The target is a DUF4325 domain-containing protein, or possibly one domain of it. The binding site was a largely helical surface, where hydrophobic side chains lay among polar and charged ones. All structures and outcomes described here were computed, with designs judged at their predicted interfaces, and none was measured.

Target sequence: MQDLKIKEIVGDKCTGYNEGKRLFTILDSFLSKGISANVDMDGVVFASSSFFNAAFGELVLKYDIPFLRERLKFDKLSNKDKFLLSKSISLAKKVKEESTSDFSKATPASI

Starting binder, a 63-residue miniprotein: MTEEEYFEKILKNLNEAFEIARKSPSYRDLPEESQSSIEDKLWAAQVYLRLLIKKIKERKAAQ

A model of the two together, with the target as the first chain:
Amino acid sequence: MQDLKIKEIVGDKCTGYNEGKRLFTILDSFLSKGISANVDMDGVVFASSSFFNAAFGELVLKYDIPFLRERLKFDKLSNKDKFLLSKSISLAKKVKEESTSDFSKATPASI
Amino acid sequence: MTEEEYFEKILKNLNEAFEIARKSPSYRDLPEESQSSIEDKLWAAQVYLRLLIKKIKERKAAQ
């Protein structure tokens, strides 16, 4: 299991999409090889919805929830961070399901 | 311009418009819930567009 100290990777202010993308790339490099990771938010002062969407929402789009639940652990998340993370996961699940359903009906030769 | 190129341009413009808005002092004065709601909707829109572009490319590759 890889222990990832977010403050050391992206800084103590996880303010935006770009910080989330950097974390996604690192996590994806481990998860694609079946390597588990622990996300340690200790010392992180602020994290935005965009950060959680870009990092963890994107992981939900790529991997199954059971796979992520088994291999992705979290530590030192504030209550606000837990809320934003949960919201990001829920949104990604909804978008993934809707996108799959919408396109599974279509066989458009005309588009 | 191809169909996927049009959607890719729309996606690029959407992301640029959001970055301009986020740099605004007025945007930063919004309640955090409002900022999060806007950011969530924008992220969802860009994901839908990315998945649409992917499906268009896959259909063309299968033709």

The binder initially engaged through its third helix. Its Trp43 and Val47 covered a patch that included target Leu61, Leu91 and Val95, while its Glu32, Asp40 and Arg50 paired with target Lys80, Lys87 and Glu58, respectively. Each variant was made from the best design so far, called the parent. Residues belong to the binder unless marked as the target's.

## Variant 1: positions 50 and 59

Arg50 to His with Arg59 to Ala likely made a far poorer binder than the parent. Arg50 had formed a salt bridge with target Glu58, whereas Arg59 had no lasting contact. Histidine is shorter and mostly uncharged, so losing that bridge was a plausible cause, but the variant could not be placed reliably on the target.

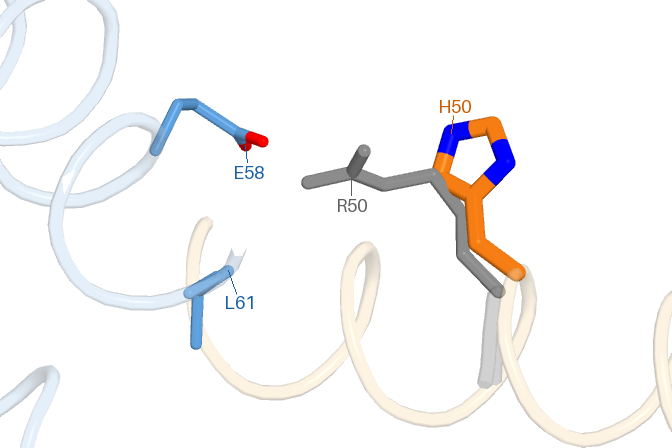
Arg50 to His near target Glu58 and Leu61, with the old side chain gray, the new one orange and target residues blue. Throughout, dashed lines are the polar contacts of just the one model drawn; the text counts only contacts that most of the models share.

## Variant 2: positions 43 and 52

The predicted effect of Trp43 to Leu and Leu52 to Lys on binding was strongly negative. Trp43 had rested against target Asn53, Gly57, Glu58, Leu61, Leu91 and Ala92, also hydrogen bonding to that glutamate. Leu52 had touched target Phe103. No dependable arrangement emerged, but leucine offers neither the breadth of tryptophan nor its hydrogen-bond donor.

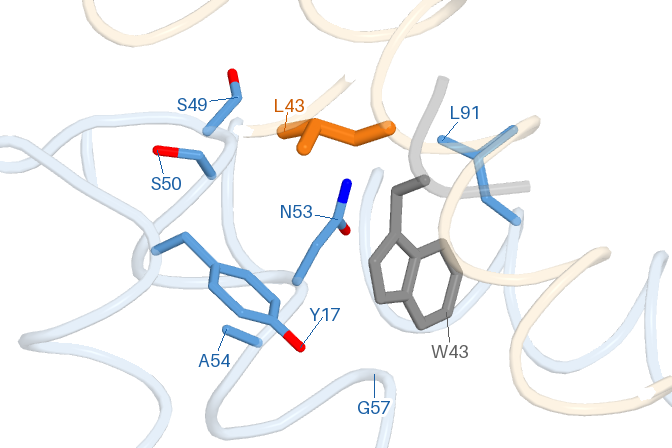
Trp43 to Leu beside target Asn53, Gly57 and Leu91.

## Variant 3: positions 43 and 50

Trp43 to Phe together with Arg50 to Pro brought a large predicted loss in complex formation. The binding geometry was uncertain, and either substitution could have been responsible. Phenylalanine is aromatic but cannot hydrogen bond to target Glu58. Proline removed the charge that had paired with the same residue, and it tends to break helices.

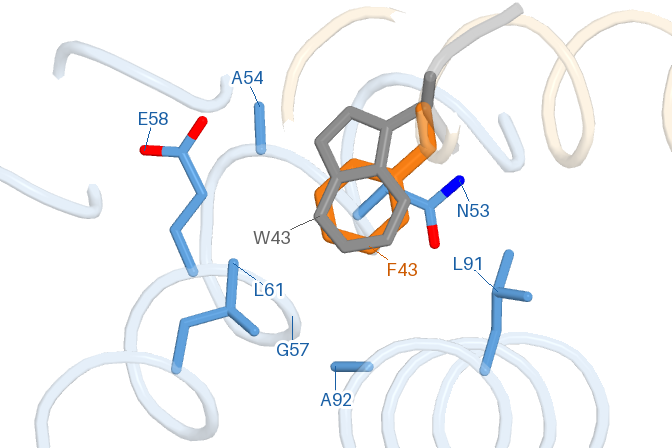
Trp43 to Phe among target Gly57, Glu58, Leu61 and Leu91.

## Variant 4: positions 40 and 47

With Asp40 to Val and Val47 to Asn, the modelled strength of binding shrank sharply. Asp40 had hydrogen bonded to target Ser49 and Asn53 and paired with target Lys87, while Val47 had nestled against target Leu61 and Val95. The complex could not be modelled with confidence, perhaps because each site now held the opposite polarity from the one its neighbours favored.

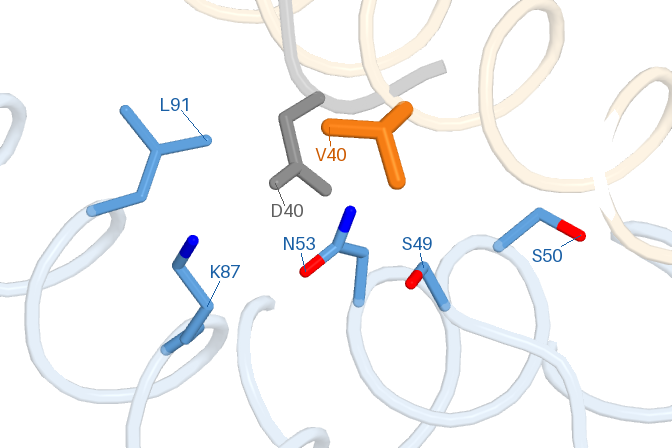
Asp40 to Val near target Ser49, Asn53 and Lys87.

## Variant 5: positions 39 and 52

Glu39 to Leu with Leu52 to Ala was predicted to be neutral for binding. Leu39 only grazed target Ser50, to which the glutamate had hydrogen bonded, and Ala52 lost touch with target Phe103. Meanwhile, Phe18 and Arg22 in the first helix settled against target Tyr17, and Arg22 hydrogen bonded to target Asn18, possibly offsetting the losses.

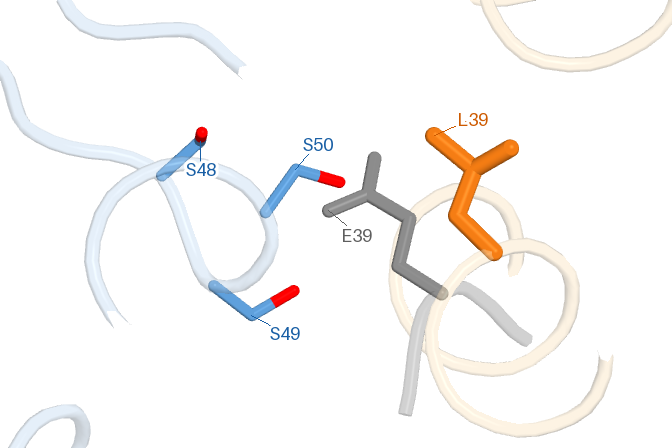
Glu39 to Leu beside target Ser48, Ser49 and Ser50.

## Variant 6: positions 48 and 59

Tyr48 to Arg and Arg59 to Ala left predicted affinity essentially unchanged. Arg48 still leaned on target Val95 and replaced the tyrosine's hydrogen bond to target Glu98 with a salt bridge. Repulsion from nearby target Lys94 may have cancelled any benefit. Ala59 made no lasting contact, and its tolerance here pointed to His50 as the likelier problem in variant 1.

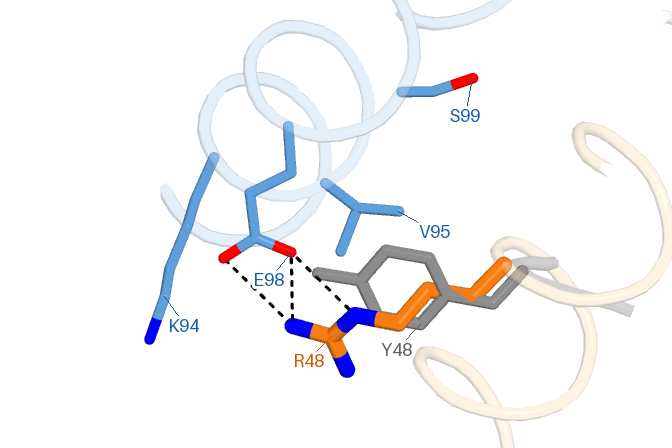
Tyr48 to Arg near target Lys94, Val95 and Glu98.

## Variant 7: positions 48 and 50

Tyr48 to Thr with Arg50 to Asn likely gave a poorer binder than the parent. Thr48 merely brushed target Val95 and Ser99 and made no bond to target Glu98. Asn50 lost the salt bridge to target Glu58 and found no replacement. Both side chains seemed too short for their former partners, though their separate costs were unknown.

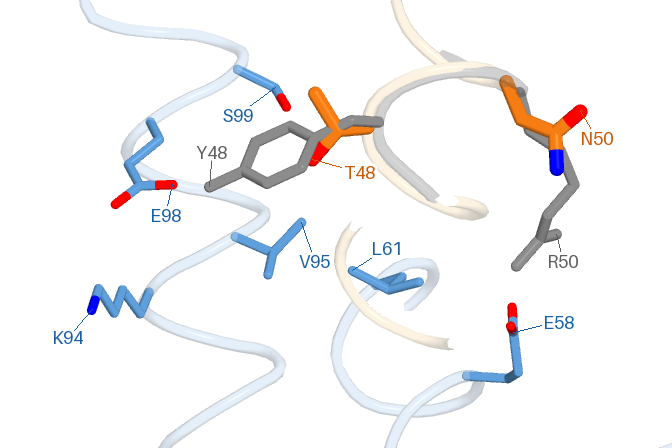
Tyr48 to Thr and Arg50 to Asn, with target Glu58, Val95 and Glu98.

## Variant 8: positions 32 and 40

The computed effect of Glu32 to Ile and Asp40 to Lys on binding was heavily negative. Ile32 traded a salt bridge with target Lys80 for packing against that lysine and target Leu84. Lys40 still touched target Leu91 but lost the aspartate's hydrogen bonds and its bridge to target Lys87. Removing both acids probably suited this lysine-bearing surface poorly.

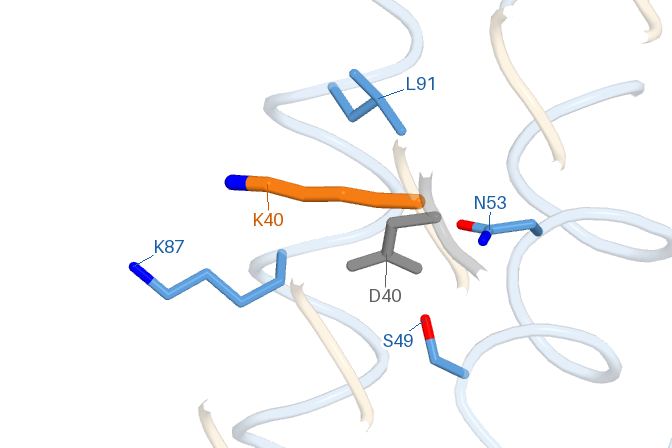
Asp40 to Lys near target Asn53, Lys87 and Leu91.

## Variant 9: positions 39 and 43

Glu39 to Ala with Trp43 to Val caused a large predicted loss in complex formation, and no trustworthy placement was found. Alanine cannot reproduce the glutamate's hydrogen bonds to target Ser50, and valine is far too small to span the surface Trp43 had covered. Since variant 5 had tolerated losing Glu39, the tryptophan was the stronger suspect.

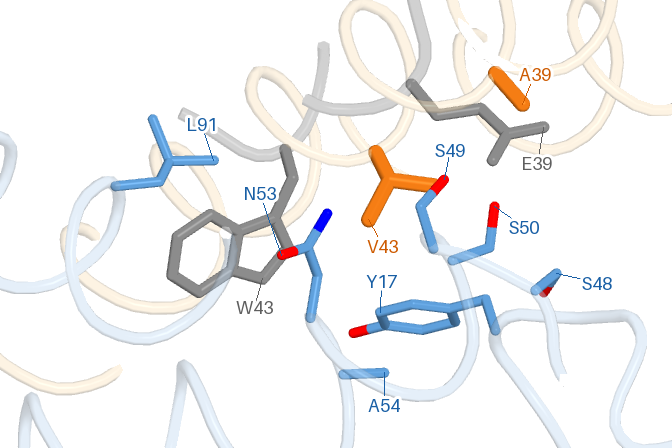
Trp43 to Val and Glu39 to Ala, with target Ser50, Asn53 and Leu91.

## Variant 10: positions 44 and 48

With Ala44 to Val and Tyr48 to Asn, the expected strength of binding persisted. Val44 packed against target Leu91 and Val95, which alanine had scarcely reached. Asn48 gave up the bond to target Glu98 and only skimmed target Val95. Either the added packing compensated, or Tyr48 had contributed little, which would implicate Asn50 in variant 7.

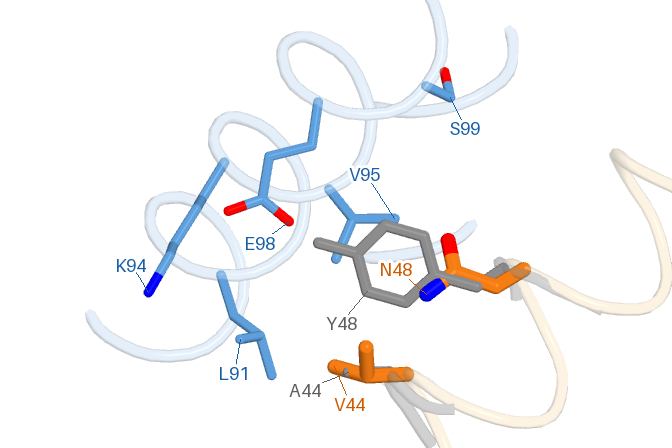
Tyr48 to Asn and Ala44 to Val, with target Leu91, Val95 and Glu98.

## Variant 11: positions 32 and 59

Glu32 to Asp with Arg59 to Ile was neutral for binding in the prediction. The shorter acid kept the salt bridge to target Lys80, perhaps because a flexible lysine can adjust its reach. Ile59, like the arginine, had no persistent partner on the target.

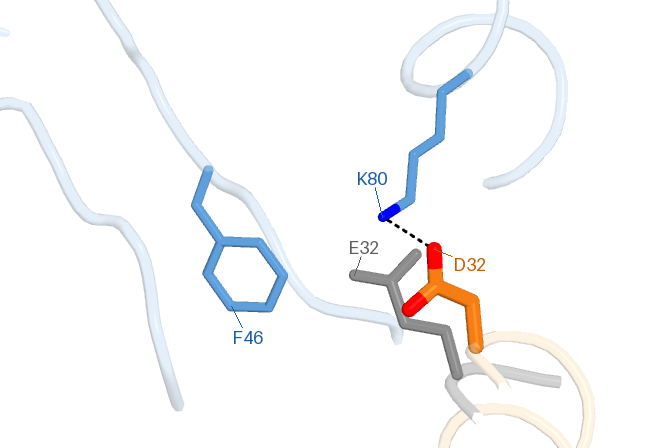
Glu32 to Asp near target Phe46 and Lys80.

## Variant 12: positions 3 and 40

Glu3 to Gln and Asp40 to Glu lowered predicted affinity. Position 3 made no steady contact before or after. Glu40 retained the bridge to target Lys87 and the packing on target Leu91, but lost the hydrogen bonds to target Ser49 and Asn53. This suggested that length mattered here as well as charge.

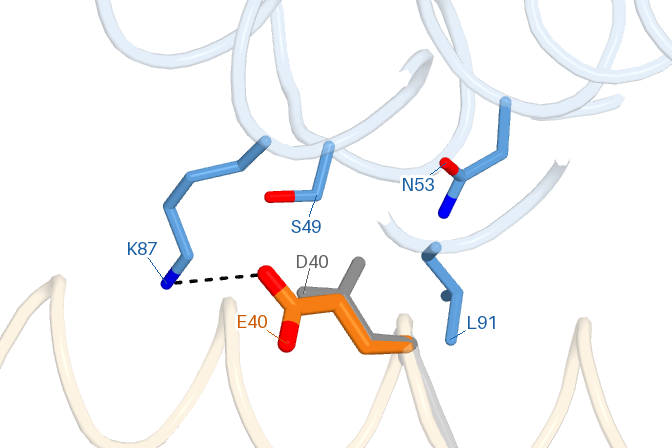
Asp40 to Glu near target Ser49, Asn53 and Lys87.

## Variant 13: positions 3 and 26

Glu3 to Ala with Ser26 to Asp likely made a better binder, and this variant became the parent. Neither position held a lasting target contact, so direct interactions did not explain the gain. Elsewhere, Asn15 met the target's Tyr17, and binder Glu19 hydrogen bonded to that tyrosine's backbone, although it also approached the like-charged target Glu19. Lys55 left target Phe103.

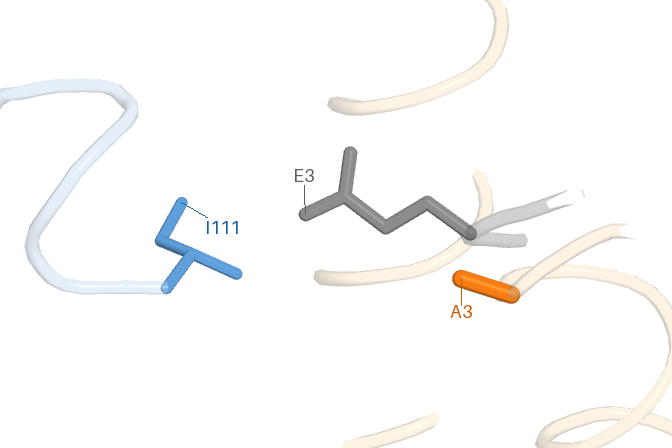
Glu3 to Ala, shown with target Ile111.

## Variant 14: positions 22 and 51

The predicted effect of Arg22 to Glu and Leu51 to Tyr on binding was positive, and both were carried forward in a new parent. Leu51 had by now only grazed target Ser99, whereas the larger Tyr51 lay against target Lys96, Ser99 and Thr100.

Arg22 had contacted target Thr15 and Gly16 and paired with target Glu19. Glu22 instead packed on target Gly16 and Tyr17 and accepted backbone hydrogen bonds from target Tyr17 and Asn18, which may have outweighed repulsion from target Glu19. Phe18 and Gln46 also engaged target Tyr17 as Asn15 and binder Glu19 withdrew. Neither substitution could be credited alone.

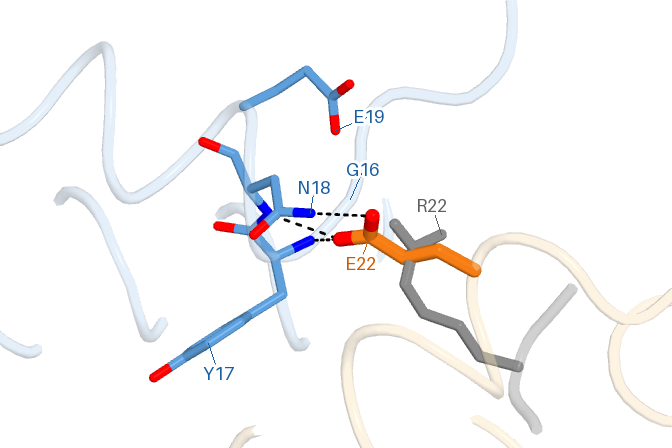
Arg22 to Glu near target Gly16, Tyr17, Asn18 and Glu19, with the old binder overlaid on the new pose.

## Variant 15: positions 28 and 39

Arg28 to Tyr with Glu39 to Leu produced a large predicted loss in complex formation. Tyr28 packed on target Phe46 and Ser48, which arginine had hardly touched. Leu39 forfeited hydrogen bonds to target Ser49 and Ser50, and Ser36 and Gln46 lost bonds of their own. Because variant 5 had tolerated Leu39, either Tyr28 was disruptive or Glu39 mattered more in this setting.

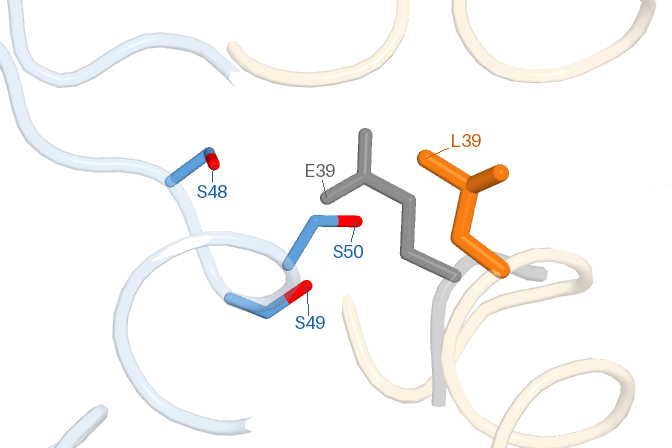
Glu39 to Leu alongside target Ser48, Ser49 and Ser50.

## Variant 16: positions 15 and 54

With Asn15 to Ser and Lys54 to Glu, the computed strength of binding held steady. Ser15 lost a faint contact with target Tyr17, and position 54 had no regular partner with either charge. The bond from Gln46 to target Tyr17 also disappeared, at no evident cost.

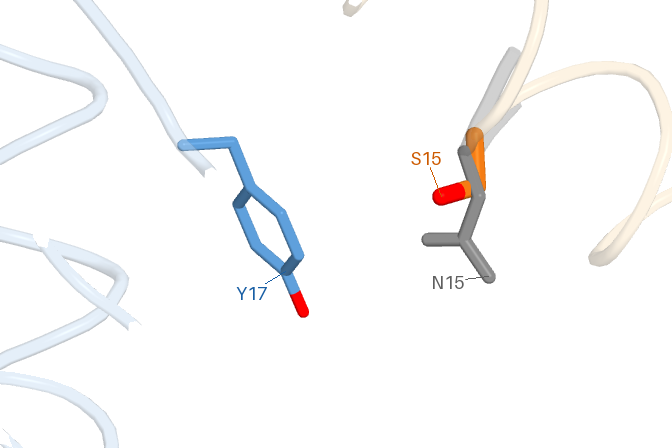
Asn15 to Ser near target Tyr17.

## The final design and the target's preferences

The best design was variant 14, carrying Glu3 to Ala, Arg22 to Glu, Ser26 to Asp and Leu51 to Tyr. It was predicted to bind far better than the starting design, through a confidently modelled interface.

Final sequence: MTAEEYFEKILKNLNEAFEIAEKSPDYRDLPEESQSSIEDKLWAAQVYLRYLIKKIKERKAAQ

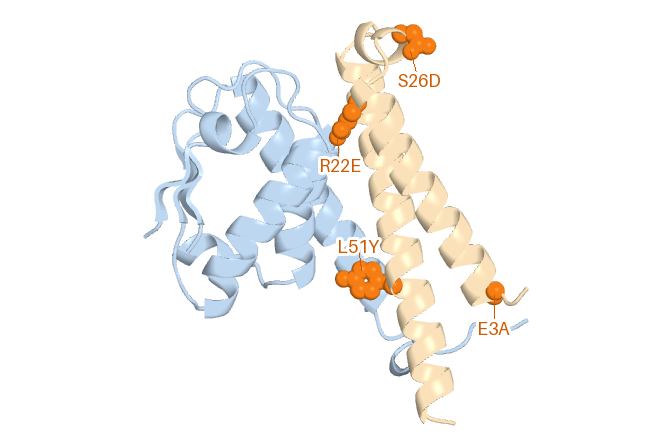
The final complex, with the target pale blue, the binder pale orange and side chains differing from the start as orange spheres.

Since substitutions always came in pairs, lessons about single positions remained inferences. The predictions favored a central tryptophan at 43, spanning target Leu61 and Leu91 and bonding to target Glu58, with hydrophobic Val47 beside it. Around this core they favored complementary charges: a short aspartate at 40 for target Lys87 and Asn53, arginine at 50 for target Glu58, and either acid at 32 for target Lys80.

At the edges, they favored Glu22 against the backbone of target Tyr17 and Asn18 together with Tyr51 against target Lys96 to Thr100, with Glu39 retained beside target Ser50. Positions 15, 48, 52, 54 and 59 accepted at least some change. The predictions argued against shrinking Trp43, replacing Arg50 with a short uncharged residue, making position 47 polar, or changing the length or charge of Asp40.